# Designing a minibinder for Peptidase E

The target is Peptidase E from Actinomycetes bacterium.

Target sequence: MTNRYIVASSGGFIQTDRWGVMLPGQIFKRALELTGKSRPRVLFVLTASGDNPNYLATSYQAVSGLGVDVEHLALFTQPNVPVDQAFDRADLVWVGGGSVANLLALWELHGVTQAARAAWERGAVMAGVSAGSICWHIGGPTDSFGPKLETVTNGMALIPYGNGVHYDNEAQRRPLLHSLVQAKTLPLSFATDDHAAIVYQNSDAIEVVVDTPDSKANAYRVELVNGEVLETALRLGAIN

Starting binder sequence: MRSRRFVPEFQRLRKRALKFIREYFEKRGLSHFMMMLSEEEGEDLIDKVAEIFEEYGDEEEAKEFLREYVREHR

Here is the predicted structure of the unmutated complex.
């Protein structure tokens, strides 16, 4: 049986005291460990930011000292590499933040959805931050349409749950996720604070990881119990 | 303005400014926004916040500046 992991985060990289220089956090390193490879091949997918070149450069810089092979998939203005080949070669796929709504539309258009699913089923680790967390779920709250948060529900559903990100620092995130679960627009859902991640094995939440050892960042389970929304902190309690 | 970037006392304010900008964006889930800025844009942002600290000595004025900066860049 092939292990199938997803690392869904609101973190992964730590800003240094120099602009444009990032370090990998414990979340990104855990994703690498889950590949089981001594020299993993990392595929960066920054569709959510419009394949922003500064984001790409910083991503390459951030992993340059880790003994990994690095590639990227860019879709603007046309794919830089055959989509199937990029995913077939990947051991870890890391998806960057930005607009999850734009990401999902373009992924469907270019066959990225199918290629990513096939890679995950083969045993590649799927991972990402913000939009790159939500995309693996059914959907969740998003700022893709403006400062008033809205909802996407057309996520890839490799994780058949809803997802909230930036949960401790963006005031609209928690109330909106609760209302979506209350309304049954989303089923059981999971949320992460900034610099926290949930590791899923298949579709089961099995671990919470934080970017630094002293972090108080947490993750949450949000579900409808007897007609009322119940939120449970995972890091301070057992994952059931 | 750029010529002041290398004045030693201003460099101390720039270090404080970078720390403040990082904390401001991280606490608001805007880390990806930082990664989208070029090195030149980031250095200019640091200068502007350092100038606010020098003139006002006030984190609230810097917060308002960053709030408007994000609004203008979406």
């Amino acid at each position: 049986m092939t292990n199938r992991y997803i690392v869904a985060s609101s973190g992964g990289f730590i800003q240094t005291d120099r602009w444009g220089v990032m370090l990998p956090g414990q979340i990104f390193k855990r994703a690498l460990e889950l590949t089981g490879k001594s020299r993993p091949r990392v595929l960066f997918v920054l569709t959510a930011s419009g394949d922003n070149p500064n984001y790409l450069a910083t991503s390459y810089q951030a992993v340059s000292g880790l003994g990994v092979d690095v590639e990227h998939l860019a879709l603007f203005t046309q794919p830089n590499v055959p989509v199937d080949q990029a995913f077939d070669r990947a051991d870890l796929v890391w998806v960057g933040g930005g607009s999850v709504a734009n990401l999902l539309a373009l992924w469907e258009l270019h066959g990225v959805t199918q290629a990513a699913r096939a890679a995950w089923e083969r045993g590649a680790v799927m991972a990402g931050v913000s939009a790159g967390s939500i995309c693996w779920h059914i959907g969740g709250p998003t700022d893709s349409f403006g400062p008033k948060l809205e909802t996407v529900t057309n996520g890839m559903a490799l994780i058949p749950y809803g997802n909230g990100v930036h949960y401790d620092n963006e005031a609209q995130r928690r109330p909106l996720l609760h209302s979506l679960v209350q309304a049954k627009t989303l089923p059981l859902s999971f949320a992460t604070d900034d610099h926290a991640a949930i590791v899923y094995q298949n579709s089961d939440a099995i671990e919470v990881v934080v970017d630094t050892p002293d972090s108080k960042a947490n993750a949450y389970r949000v579900e409808l119990v007897n007609g009322e929304v119940l939120e449970t902190a995972l890091r301070l309690g057992a994952i059931n | 303005m750029r010529s002041r970037r290398f004045v030693p006392e201003f460099q101390r304010l720039r270090k404080r400014a970078l720390k403040f900008i990082r904390e401001y964006f991280e606490k608001r889930g805007l880390s990806h926004f930082m990664m989208m800025l070029s090195e030149e844009e980031g250095e200019d942002l640091i200068d502007k916040v350092a100038e606010i600290f020098e003139e006002y000595g006030d984190e609230e004025e810097a917060k308002e500046f960053l709030r408007e900066y994000v609004r203008e860049h979406r």

All structures and binding changes described here were predicted by a computational model, not observed in experiments.

## The loop after helix 1

The first step made the change G29->S in a binder loop. The model could not place the starting design reliably, so the glycine had no known contacts. Predicted binding was improved, and this variant became the baseline. S29 lay against the target's H166 and E170 and formed a hydrogen bond with its D194. The small hydroxyl side chain probably supplied an anchor that glycine could not.

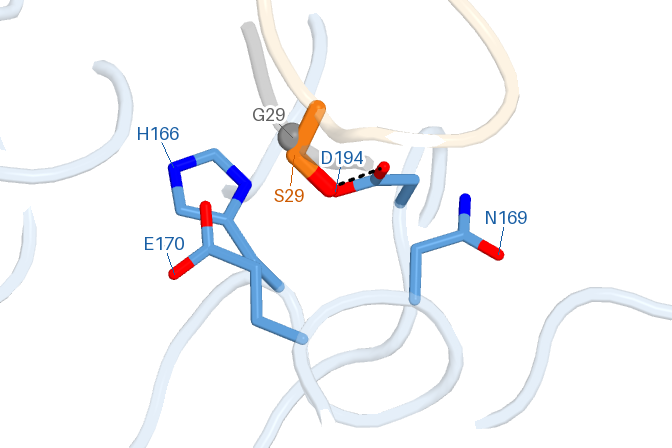
G29->S beside the target's H166, N169, E170 and D194, with old side chains in gray, new ones in orange and target residues in blue. Dashes in these pictures mark polar contacts in a single prediction; the text goes by what most predictions agree on, which may be fewer bonds.

## Helix 3 and the target's W19

Next came G42->I and I46->M, at two helix 3 positions that only grazed the target's W19. The pair was predicted to be very harmful and was dropped. The binder no longer had a dependable placement. Added bulk at position 42 may have caused crowding, though the two changes could not be separated.

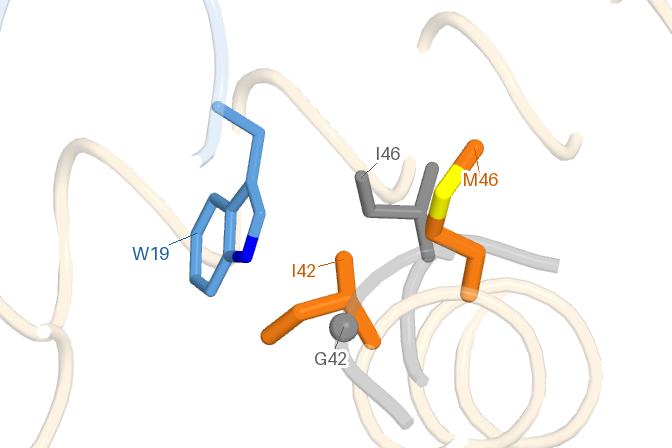
G42->I and I46->M with the target's W19.

E39->P replaced another helix 3 residue in faint contact with the target's W19. By the model, this variant was much less likely to bind, and its position became uncertain. Proline lacks a backbone hydrogen to donate and restricts the chain's geometry, so it may have distorted the helix.

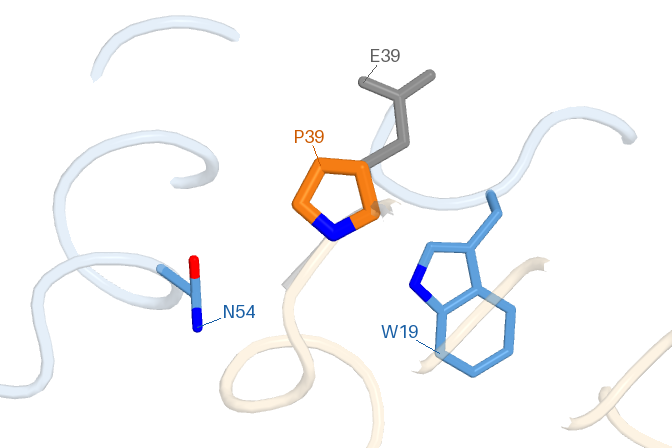
E39->P with the target's W19 and N54.

G42->M was then tried alone, again replacing the glycine that brushed the target's W19. The modelled interaction got much weaker, with no trustworthy placement. A large side chain here was thus enough to do damage, suggesting that glycine's value lay in the room it left.

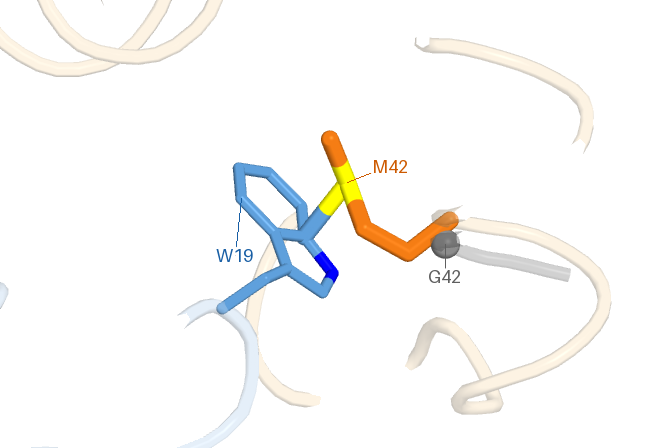
G42->M with the target's W19.

## Around the target's D17, D194 and N54

In helix 1, L18->R replaced a leucine resting on the target's D17. Predicted binding was reduced, so leucine stayed. Despite their opposite charges, the arginine hardly reached D17. The binder's E26 also lost its hydrogen bond to the target's H195, and its L45 lost contact with the target's W19. A snug fit apparently mattered more here than charge.

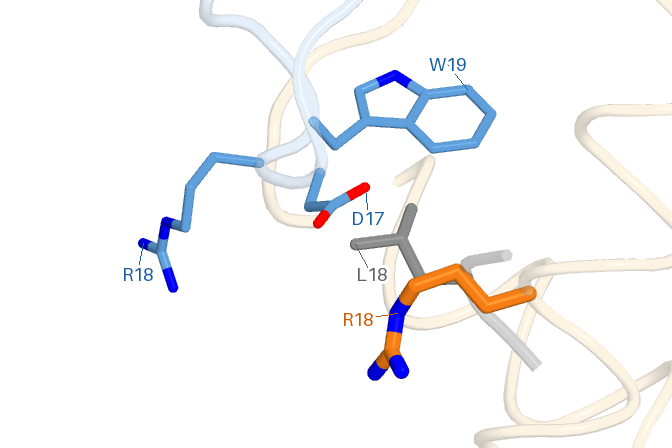
L18->R with the target's D17, R18 and W19.

S29->K exchanged the loop serine that touched the target's H166 and E170 and hydrogen-bonded to D194. It was predicted to be very harmful, and the model could no longer settle on a binding position. Lysine might seem suited to acidic neighbors, but it was probably too long to fit where serine had.

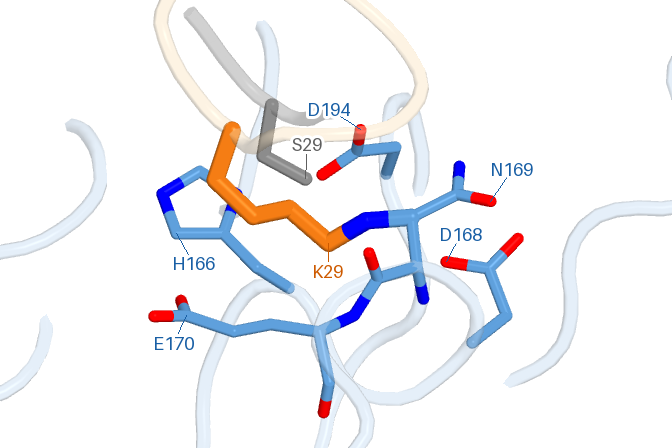
S29->K with the target's H166, D168, N169, E170 and D194.

E41->L changed a helix 3 glutamate that had no consistent target contact. The modelled interaction became far weaker, leaving the baseline as it was. No reliable placement remained. The contacts did not explain this, although the position may prefer a polar residue.

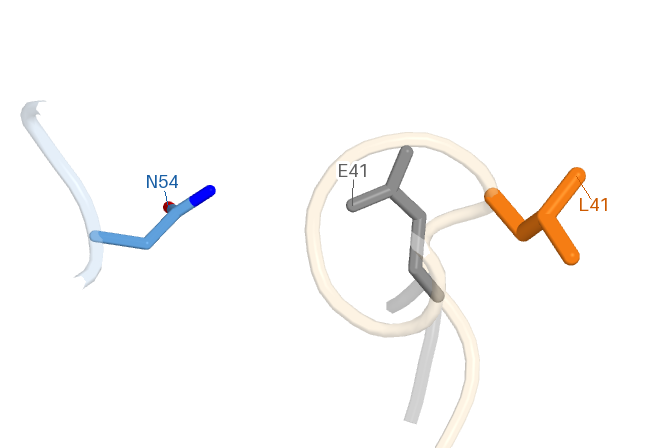
E41->L, overlaid on the baseline's pose, with the target's N54.

## Helices 1 and 2 near the target's Q15

The next step combined M34->Q with E41->Q. M34, in helix 2, had leaned on the target's Q15 and W19, while E41 had no stable partner. The design was more likely to bind, by the model, and both changes entered the baseline. Q34 kept the W19 contact and added a hydrogen bond to Q15, Q41 brushed the target's N54, and the binder's L18 slipped off the target's D17. Glutamine has roughly methionine's reach with a polar tip, which plausibly suited Q15, but neither change was tested alone.

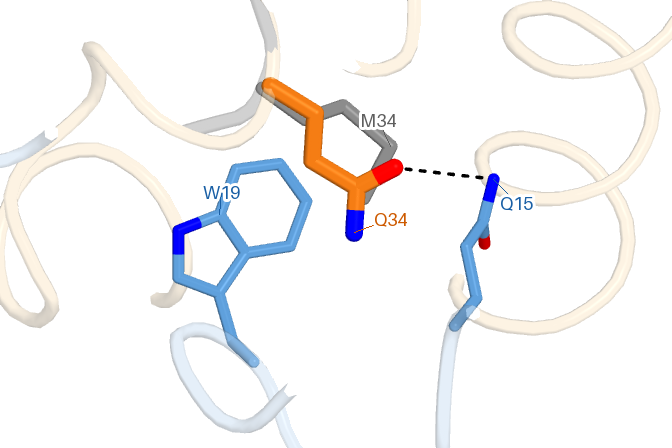
M34->Q with the target's Q15 and W19.

K27->Q altered a helix 1 lysine in marginal contact with the target's N169. Predicted binding was essentially unchanged, and lysine was kept. Glutamine made the same faint contact, so the charge seemed to contribute little.

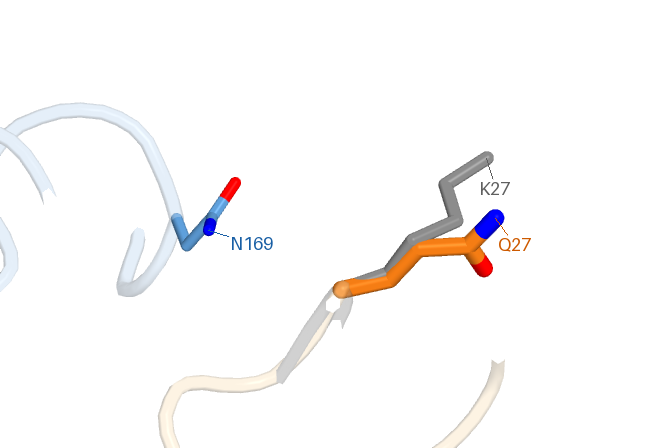
K27->Q with the target's N169.

E26->H and M36->V were made together. E26 had hydrogen-bonded to the target's Q15 and H195, with a backbone hydrogen bond to N169. M36 had nestled against the target's S49, N52 and Y55, with a backbone hydrogen bond to N54. The modelled interaction got weaker, and neither change was kept.

H26 bonded to the target's N169 and D194 but gave up Q15 and H195, while the shorter V36 lost S49 and Y55. The binder's S29 lost its hold on the target's H166 and D194, and its H32 left Y55. The binder's L18 and Q34 gained contacts around the target's D17 and W19, but these apparently did not compensate. Histidine may have competed with S29 for D194, though either change could have been responsible.

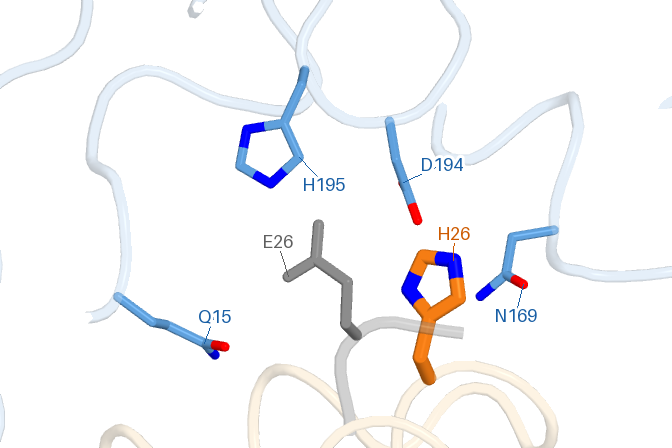
E26->H with the target's Q15, N169, D194 and H195.

R22->Q replaced a helix 1 arginine that lay along the target's Q15 and hydrogen-bonded to both that residue and the backbone of T16. The change was predicted to be helpful and was carried into the baseline. Q22 preserved all these interactions. The binder's L18 now rested on the target's D17 and R18, and its I46 on W19, although its M35 lost contact with the target's M22. The shorter, neutral side chain probably let neighboring residues sit closer.

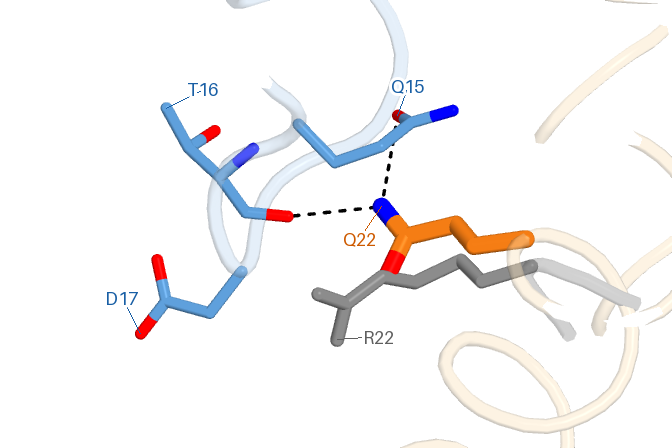
R22->Q with the target's Q15, T16 and D17.

## The outer surface and the contacts with W19 and Y55

R12->V in helix 1 and R67->E in helix 4 replaced arginines with no lasting target contact. The pair was predicted to be harmless but brought no gain and was left out. Neither new residue engaged the target, which probably explains why the shift in charge mattered so little.

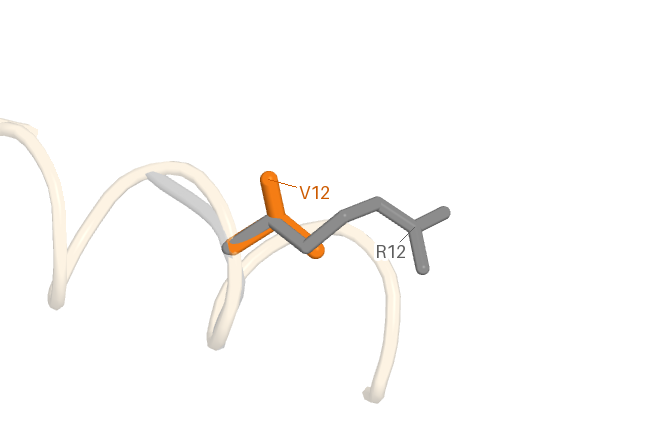
R12->V, with no target residue close enough to draw.

F25->Y in helix 1 was paired with E39->R in helix 3, both at positions that skimmed the target's W19. Predicted binding was reduced, and the baseline stood. Both new residues still only skimmed W19, so the contacts did not reveal why, or which change mattered.

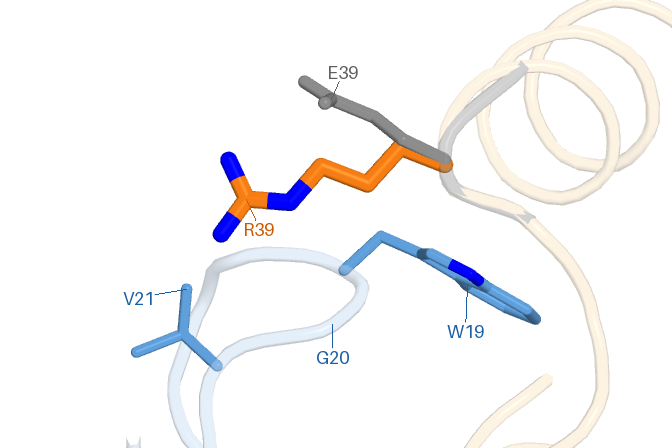
E39->R with the target's W19, G20 and V21.

Another step joined H32->Y with G42->S. H32, in helix 2, had sat against the target's Y55 and G97, and G42 had just reached W19. By the model, the variant was much less likely to bind, and it was discarded.

Y32 extended its contacts to the target's G98, and S42 pressed against W19 and hydrogen-bonded to it. The binder's I21 and Q22 also met W19, and its M35 regained the target's M22. However, the binder's L18 lost the target's D17 and R18, and its E26 lost the bond to Q15. New contacts can come at the cost of more useful ones. Crowding at position 42 would fit the earlier steps, but tyrosine could also have contributed.

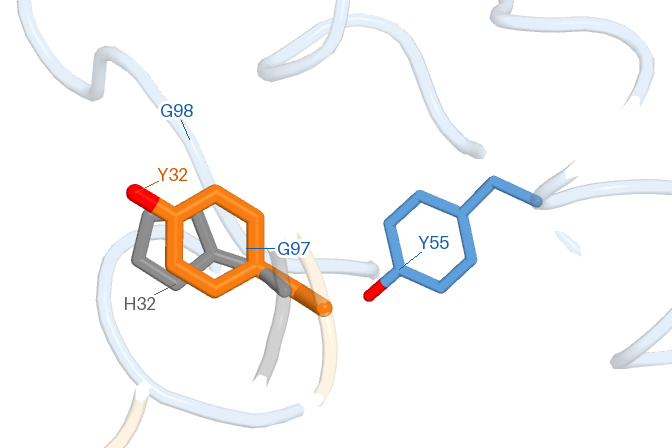
H32->Y with the target's Y55, G97 and G98.

Y24->F removed a hydroxyl from a helix 1 residue with no regular target contact. The modelled interaction stayed about the same, and tyrosine was retained. Phenylalanine did not engage the target either, suggesting the hydroxyl had little role in the interface.

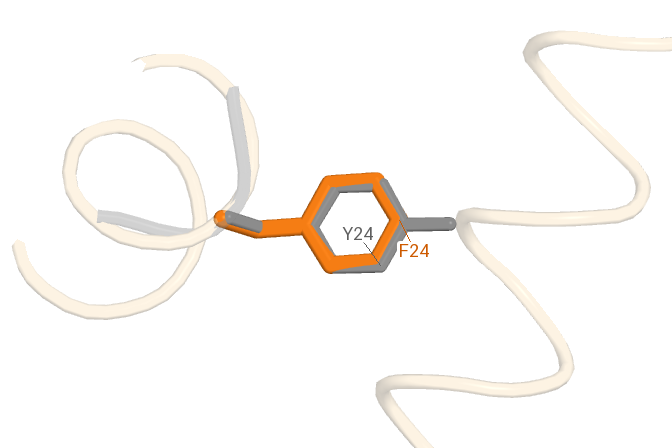
Y24->F, with no target residue close enough to draw.

I46->K replaced the helix 3 isoleucine now resting on the target's W19. Predicted binding hardly moved, so the change was not adopted. Lysine only grazed W19, implying that close contact from this position was dispensable.

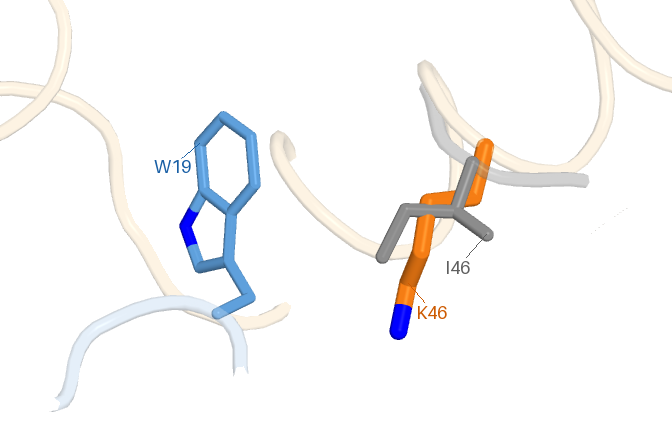
I46->K with the target's W19.

R28->K swapped a helix 1 arginine that lightly touched the target's E170. It was predicted to be neutral, and arginine remained. Lysine kept the light touch, while the binder's E26 settled against the target's H195. Either positive side chain seemed adequate at this peripheral position.

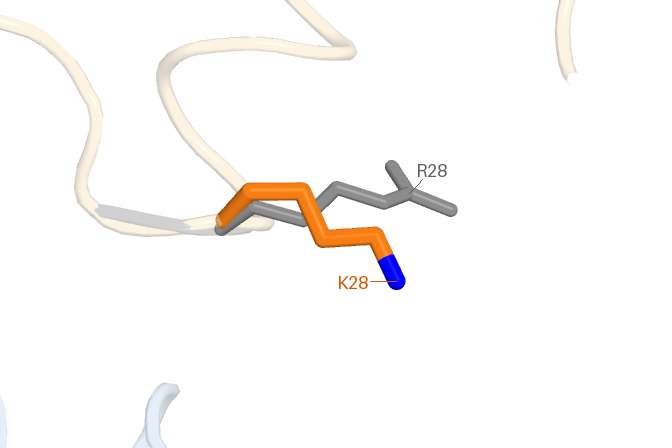
R28->K, with no target residue close enough to draw.

## The interface as a whole

The best design carried R22->Q, G29->S, M34->Q and E41->Q. It had a confidently modelled interface, and its predicted binding was greatly improved over the start.

Final binder sequence: MRSRRFVPEFQRLRKRALKFIQEYFEKRSLSHFQMMLSEEQGEDLIDKVAEIFEEYGDEEEAKEFLREYVREHR

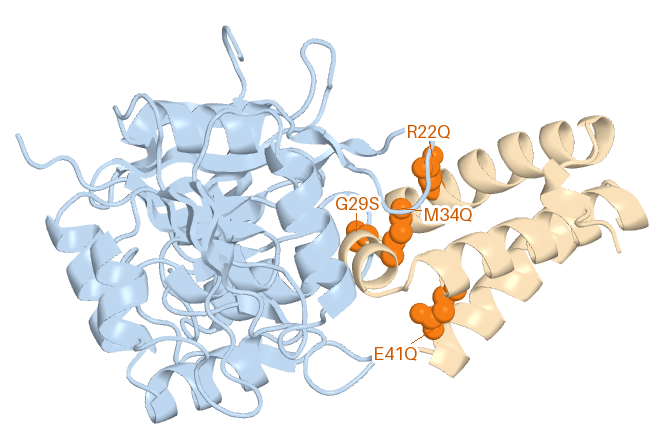
The final complex, with the target in pale blue, the binder in pale orange and side chains that differ from the start as orange spheres.

The predictions favor polar side chains around the target's Q15, supplied by the binder's Q22, E26 and Q34, with E26 also bonding to the target's H195 and N169. At binder position 29 they favor a small hydrogen-bonding residue facing the target's D194.

Nonpolar contacts complete the modelled interface. The binder's L18 meets the target's D17 and R18, and its L37 and, less critically, I46 meet W19. The binder's H32, M35 and M36 gather around the target's Y55, with M35 and M36 adding backbone hydrogen bonds. The binder's R74 forms a salt bridge with the target's D143. Of these residues, M35, L37 and R74 were never varied, so their importance is untested.

The predictions also favor keeping glycine at binder position 42 and a polar residue at 41. They argue against proline at 39, and against long, positive side chains at 18 or 29, even though acidic target residues lie nearby.